# Nanobody variants against a RelE/StbE family toxin

The target was a bacterial type II toxin-antitoxin system mRNA interferase toxin of the RelE/StbE family.

Target sequence: MYTLSWSNGFRRGFKKATRKDPVLQEKIFSALEKLSREPFDPSLKAHKLHGKLIGLWACQVEYDCRIVFTFDKDPDSGKDLIVLVDIGKHDEVY

Starting nanobody (VHH), numbered sequentially along the chain: EVQLVESGGGLVQPGGSLRLSCAASGFNFQLFSMSWVRQAPGKGLEWIGRIDFFGFTSYNPSLKSLVTISRDNSKNTLYLQMNSLRAEDTATYYCARENRFTGAFDYWGQGTTVTVSS

Predicted complex (target, then binder):
Amino acid sequence: MYTLSWSNGFRRGFKKATRKDPVLQEKIFSALEKLSREPFDPSLKAHKLHGKLIGLWACQVEYDCRIVFTFDKDPDSGKDLIVLVDIGKHDEVY
Amino acid sequence: EVQLVESGGGLVQPGGSLRLSCAASGFNFQLFSMSWVRQAPGKGLEWIGRIDFFGFTSYNPSLKSLVTISRDNSKNTLYLQMNSLRAEDTATYYCARENRFTGAFDYWGQGTTVTVSS
Repeated sequence: MYTLSWSNGFRRGFKKATRKDPVLQEKIFSALEKLSREPFDPSLKAHKLHGKLIGLWACQVEYDCRIVFTFDKDPDSGKDLIVLVDIGKHDEVY
Repeated sequence: EVQLVESGGGLVQPGGSLRLSCAASGFNFQLFSMSWVRQAPGKGLEWIGRIDFFGFTSYNPSLKSLVTISRDNSKNTLYLQMNSLRAEDTATYYCARENRFTGAFDYWGQGTTVTVSS
């Protein structure tokens, strides 16, 4: 299971996306559960990004909501990390 | 099955310090906000503070200078550091998981007892 690392960009995007949308909040937590356990679960549609976002990944929360993330390791412990970089609507995060 | 197990309680002299731990299992700890609550003998519950799933803390204003809450998501563990302990800090200390939708405490540990006495 991957430990999640919460960036400031992700925190701001999460608060913006969920402010008046508790249904989306539940879907985001469901996606984070899957991402932490099985990042390549087909339902996440995880894929690499390119161009300015090279080295990052995106996965789907619902129709127009995406999580942007990358894989990393803790240099001291060697534990597997997923760094949560951003979240929001497709046009806002690409 | 969700479980919360507090530890680190015991007898401590006034002015001392103590760190309590709460071991979490049966749920994805890193996705939940967590709280510490205490109950002195013969008294009601007193909320100490919380740490959200992002890692931000909020404290009971009357206790803010005496306590620090932290978490280690890689170890599924919540911590409470207490300093400058006094006799009135004698209590059973509980960790509690916050429900993501209601904010109510949906699971509690059994507690660990701290006794501050010379």

All structures and binding outcomes described here were computed rather than measured.

## 1. R100E+F101I

The first mutant carried two edits in the binder's CDR3, R100E+F101I. R100 had rested against target F29 and made a backbone hydrogen bond to target Q25, while F101 had touched target E26. The mutant ranked far worse than the starting design, which remained the incumbent. No reliable binding mode emerged. A negative charge near target E26 and E33 may have been unfavorable, but the two edits could not be separated.

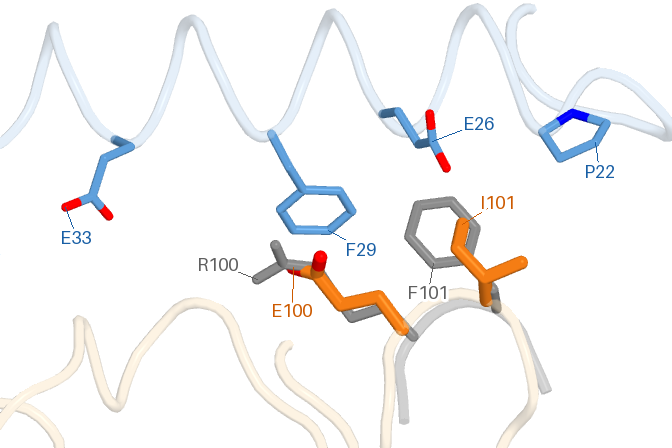
R100E+F101I, with old side chains in gray, new ones in orange, and target P22, E26, F29 and E33 in blue. Dashes in these pictures mark polar contacts in a single prediction; the text follows the consensus of the predictions, so the two can differ.

## 2. F53V+F54Y

F53V+F54Y altered adjacent aromatic residues in CDR2. Both had contacted target W6 and F14, with F53 also reaching target F29 and F54 reaching target R11. This mutant was predicted to bind far more weakly than the incumbent and could not be placed with confidence. Removing one ring and adding a hydroxyl to the other could each have disturbed the aromatic cluster.

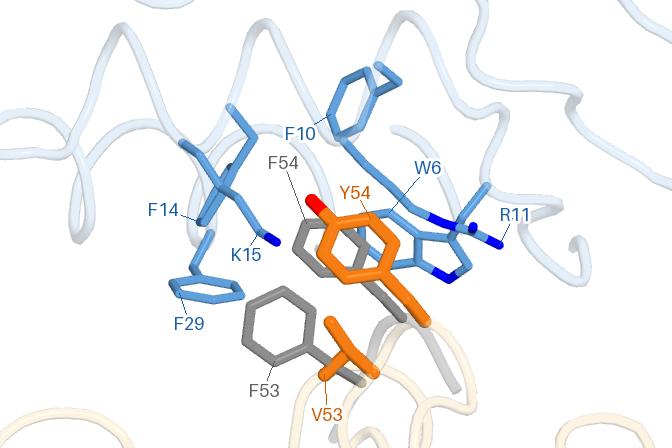
F53V+F54Y laid onto the earlier design's pose, with target W6, R11, F14 and F29.

## 3. F53L

F53L put an aliphatic side chain in place of the CDR2 ring that lay among target W6, F14 and F29. The mutant ranked worse and was not kept. Its position on the target was uncertain. Leucine is hydrophobic, but probably could not replace a broad, flat face against these aromatic residues.

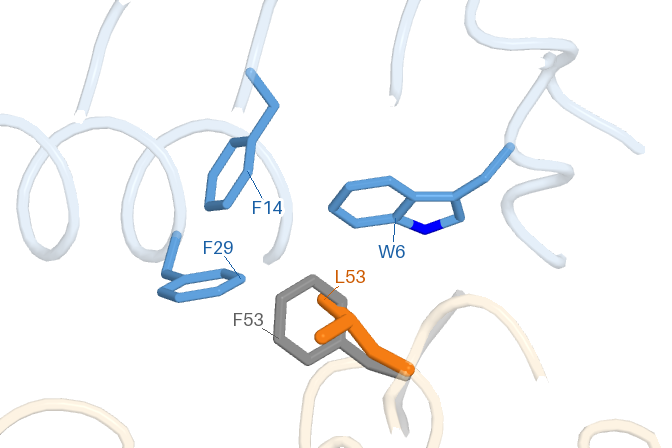
F53L beside target W6, F14 and F29.

## 4. N28E+L31F

N28E+L31F enlarged two CDR1 residues. N28 had hydrogen-bonded to target E33 and S36, and L31 had nestled against target W6, F29, L32 and E33. Predicted binding was far weaker than the incumbent's, and the complex was poorly defined. Glutamate may have been repelled by target E33, or phenylalanine may have crowded the space that leucine filled.

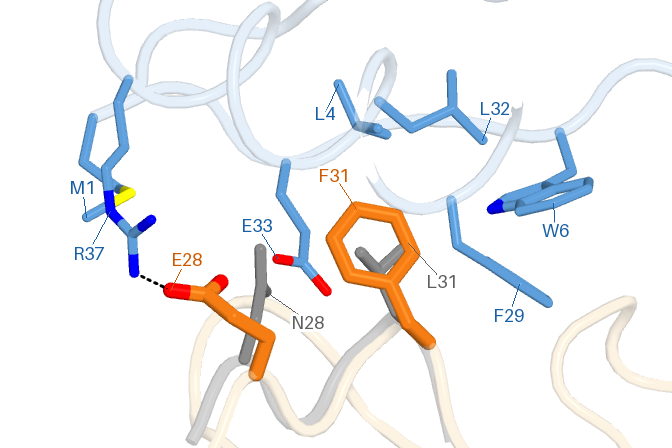
N28E+L31F with target residues including W6, F29, L32 and E33.

## 5. R100V

R100V shortened and neutralized the CDR3 residue that contacted target Q25 and F29. It ranked far worse than the incumbent. No dependable contacts could be assigned, but valine presumably lacked both the reach to cover target F29 and a charge to complement the nearby glutamates.

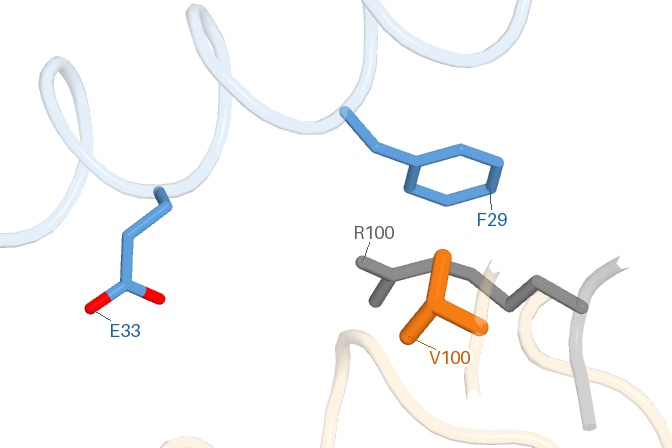
R100V beside target F29 and E33.

## 6. F53I

F53I introduced a β-branched residue where binder F53 had met target W6, F14 and F29 and made a backbone hydrogen bond to that tryptophan. The mutant was predicted to bind far more weakly, with no convincing placement. Like leucine, isoleucine lacks a ring, and its bulk close to the backbone may explain the larger penalty.

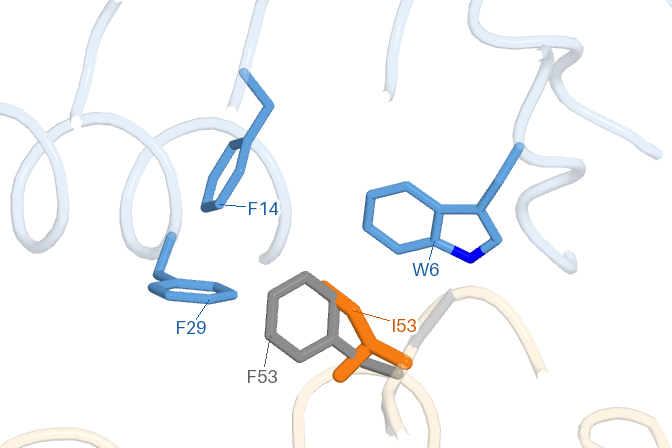
F53I laid onto the earlier design's pose, with target W6, F14 and F29.

## 7. R100L

R100L replaced the CDR3 arginine lying against target F29 with a hydrophobic residue longer than valine. The mutant ranked far worse than the incumbent, and its binding mode was unresolved. Hydrophobicity alone apparently did not substitute for the length and charge of arginine.

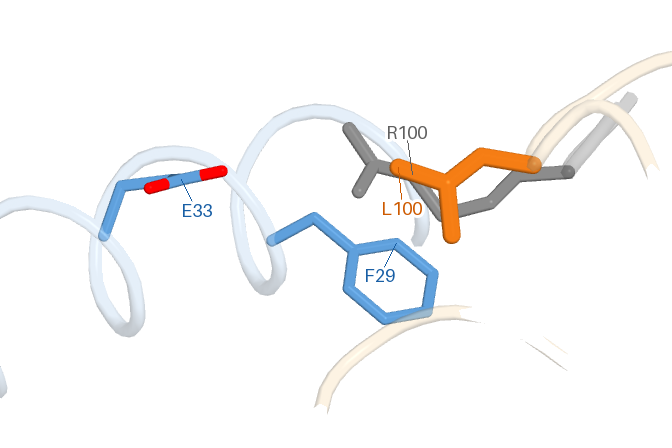
R100L superimposed on the earlier design's pose, with target F29 and E33.

## 8. F54Q

F54Q exchanged the CDR2 ring that touched target W6, R11 and F14 for a flexible amide. Far weaker binding was predicted, and the edit was dropped. No trustworthy complex was obtained, but a polar side chain was probably a poor partner for the target's aromatic rings.

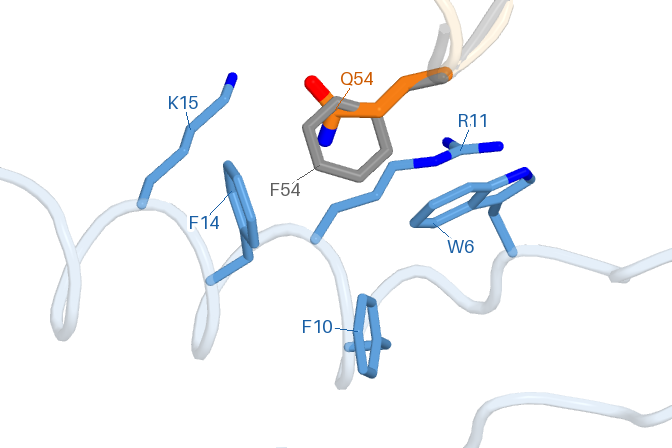
F54Q laid onto the earlier design's pose, with target W6, R11, F14 and K15.

## 9. F54Y

F54Y, on its own, added a hydroxyl to the binder ring that contacted target W6, R11 and F14. This mutant ranked far worse than the incumbent and could not be positioned reliably. Aromatic character was evidently not enough, perhaps because the hydroxyl lacked room or a hydrogen-bond partner. This edit could have sufficed for the outcome of mutant 2, although that did not show F53V to be harmless.

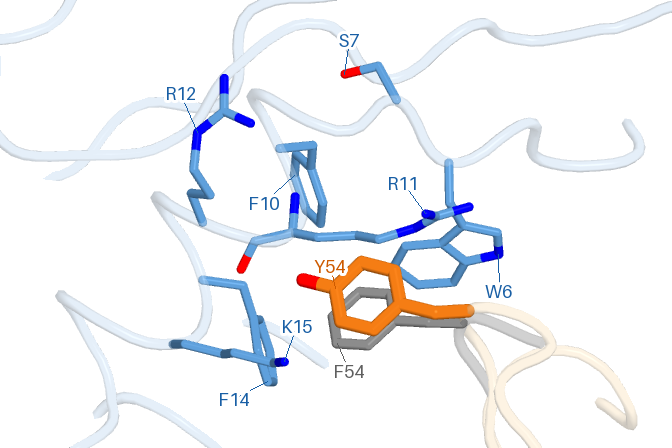
F54Y superimposed on the earlier design's pose, with target W6, F10, R11, F14 and K15.

## 10. F56D

F56D placed a small acidic residue in CDR2, where phenylalanine had leaned against target R11. The mutant was predicted to bind more tightly and became the incumbent. D56 formed a salt bridge with target R11. Unlike binder F53 and F54, the old ring had no aromatic partner on the target, so charge pairing was probably a better use of this position.

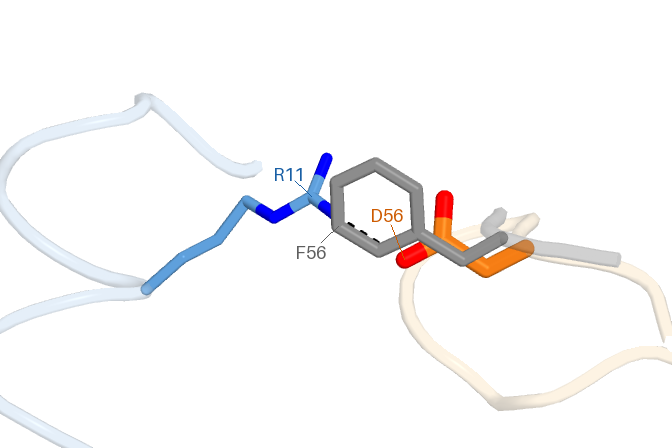
F56D beside target R11.

## 11. R100P

R100P was made in CDR3 of the F56D incumbent, where R100 formed a salt bridge with target E33 in addition to its contacts with target Q25 and F29. The mutant ranked worse and was set aside. P100 only grazed target Q25, while binder F54 gained a backbone hydrogen bond to target R11. Losing the arginine's interactions likely outweighed that gain.

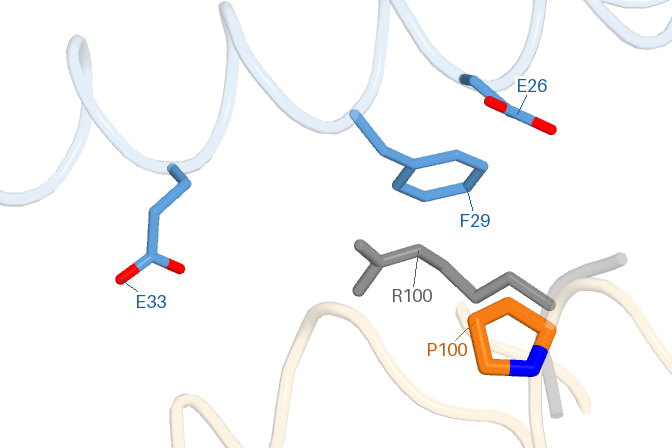
R100P with target E26, F29 and E33.

## 12. F53Y

F53Y added a hydroxyl to the CDR2 ring seated among target W6, F14 and F29. The mutant ranked about the same, so the incumbent stayed. Y53 kept these aromatic contacts but lacked the backbone hydrogen bond to target W6. Elsewhere in the binder, F54 gained contact with target K15, L31 lost contact with target W6, and R100 lost its salt bridge to target E33. Position 53 thus seemed to need a ring but, unlike position 54, to tolerate a hydroxyl.

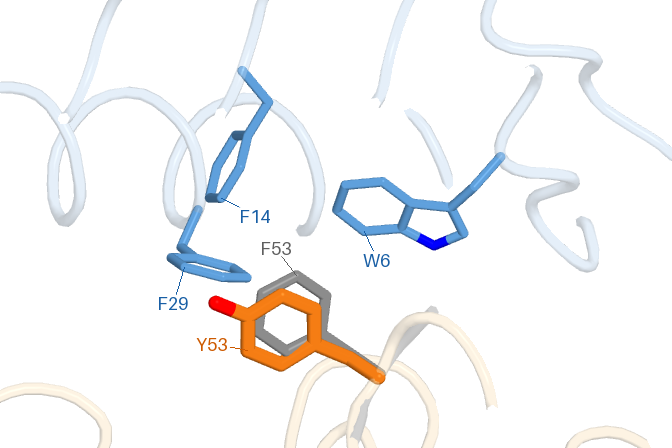
F53Y beside target W6, F14 and F29.

## 13. F53Y+F101L

F53Y+F101L combined the same CDR2 edit with a smaller side chain in CDR3. In the incumbent, F53 sat in the target's aromatic cluster and F101 lay against target P22 and E26. The mutant ranked better, and both edits were carried forward with F56D.

Y53 now retained the backbone hydrogen bond to target W6 along with its ring contacts, whereas L101 merely brushed target P22. Binder F54 again gained target K15 and binder L31 lost target W6, while the salt bridge from binder R100 moved from target E33 to E26. Because F53Y alone was neutral, the gain pointed to F101L, at least alongside Y53. The leucine's own sparse contacts did not explain it, although a smaller residue may have let the loops settle differently.

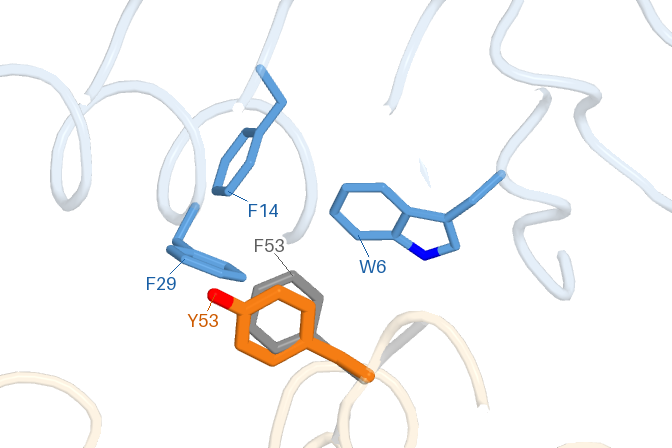
The F53Y edit of this mutant, with target W6, F14 and F29.

## 14. F54Y+D56N

F54Y+D56N changed two CDR2 residues that shared target R11. F54 had touched it along with target W6, F14 and K15, and D56 had paired with its charge. The mutant was predicted to bind far more weakly than the incumbent and had no well-defined placement. F54Y had already been costly alone. Neutralizing D56 may have added to the penalty, but its share was not isolated.

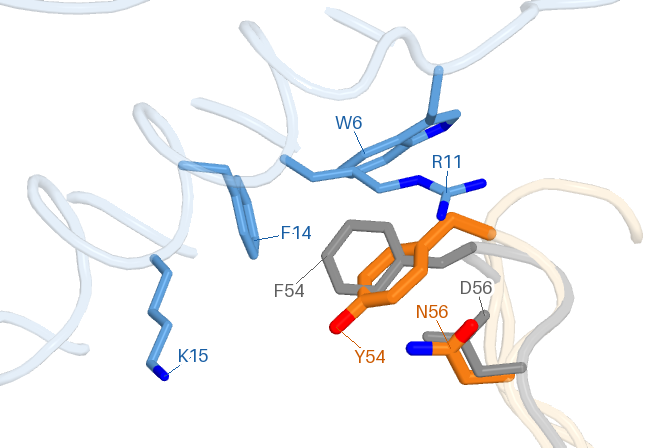
F54Y+D56N with target W6, R11, F14 and K15.

## 15. Q30L+F54W

Q30L+F54W spanned CDR1 and CDR2. Q30 had hydrogen-bonded to the backbone of target Y2 and L4, and F54 had fitted against target W6, R11, F14 and K15. The mutant ranked far worse than the incumbent, and its contacts were too uncertain to interpret. A leucine side chain cannot form hydrogen bonds, and tryptophan may have been too large for a site that disfavored even tyrosine. Either edit could have been responsible.

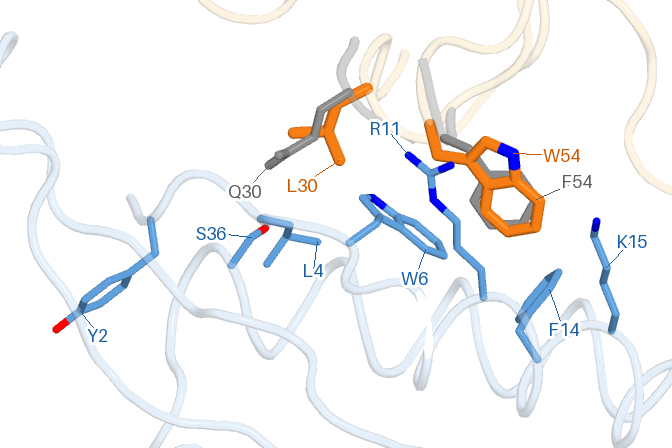
Q30L+F54W with target residues including Y2, L4, W6, R11 and F14.

## 16. R100V

R100V was applied to the incumbent carrying F53Y+F56D+F101L, in which the CDR3 arginine paired with target E26 and lay across target F29. Predicted binding was again far weaker. V100 lost both interactions and made only glancing contact with target Q25. The preference for a long, positive side chain appeared to persist despite the change in its acidic partner.

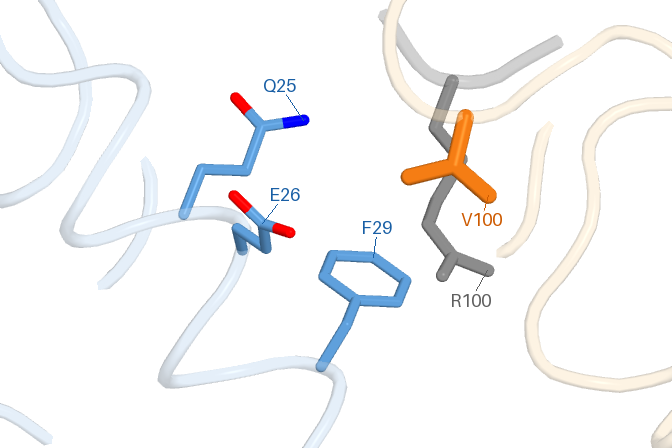
R100V with target Q25, E26 and F29.

## 17. N28S

N28S shortened the CDR1 residue that had hydrogen-bonded to target E33 and S36. The mutant was predicted to bind more tightly and replaced the incumbent. S28 kept the hydrogen bond and close contact with target E33 but no longer bonded to target S36, and binder framework residue S74 gained a hydrogen bond to target K79. The smaller polar residue may have allowed this edge of the nanobody to sit more favorably.

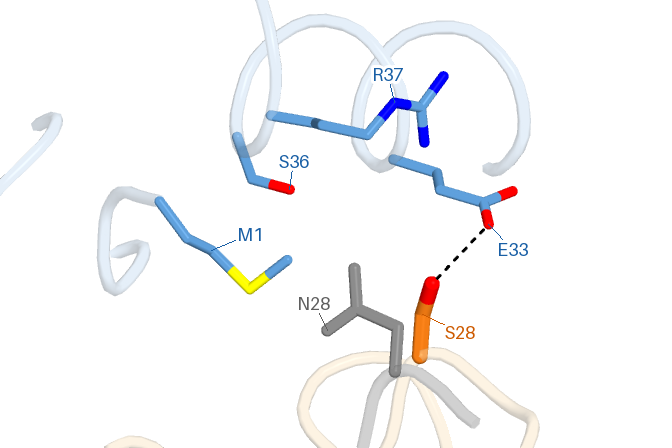
N28S with target M1, E33, S36 and R37.

## Final design and target preferences

The best design of the series carried N28S+F53Y+F56D+F101L. It ranked far better than the starting design, and its interface was predicted with moderate confidence.

Final sequence: EVQLVESGGGLVQPGGSLRLSCAASGFSFQLFSMSWVRQAPGKGLEWIGRIDYFGDTSYNPSLKSLVTISRDNSKNTLYLQMNSLRAEDTATYYCARENRLTGAFDYWGQGTTVTVSS

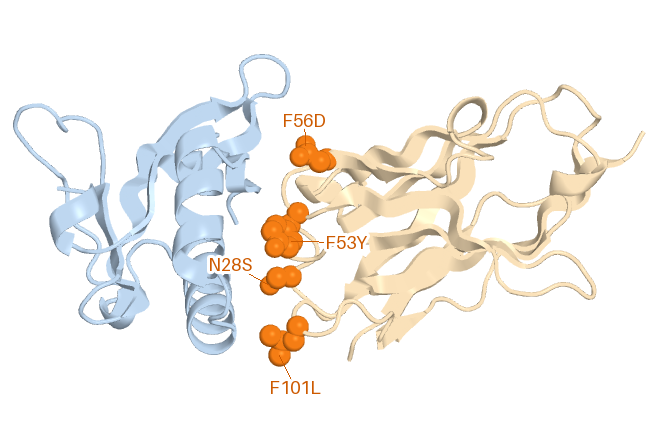
The whole final complex, with the target in pale blue, the binder in pale orange, and side chains that differ from the start as orange spheres.

The predictions favored an aromatic pair in CDR2 against target W6, F14 and F29. Binder position 53 accepted phenylalanine or tyrosine, while position 54 did best with phenylalanine. Charge pairs flanked this core, with aspartate at binder position 56 facing target R11, and arginine at position 100 crossing target F29 to reach a glutamate. Serine was preferred to asparagine at binder position 28, as was leucine to phenylalanine at 101 in the presence of Y53.

The other modelled contacts were not tested by single edits. Binder Q30 bonded to the backbone of target Y2 and L4, binder L31 lay against target F29, L32 and E33, and framework residues D72 and S74 engaged target K79 through a salt bridge and a hydrogen bond, respectively.

In the binder, the predictions argued against aliphatic residues at 53, tyrosine or glutamine at 54, and every tested replacement of R100. N28E, Q30L, L31F, F54W, D56N and F101I appeared only in poorly ranked double mutants, so the case for avoiding each of them was less certain.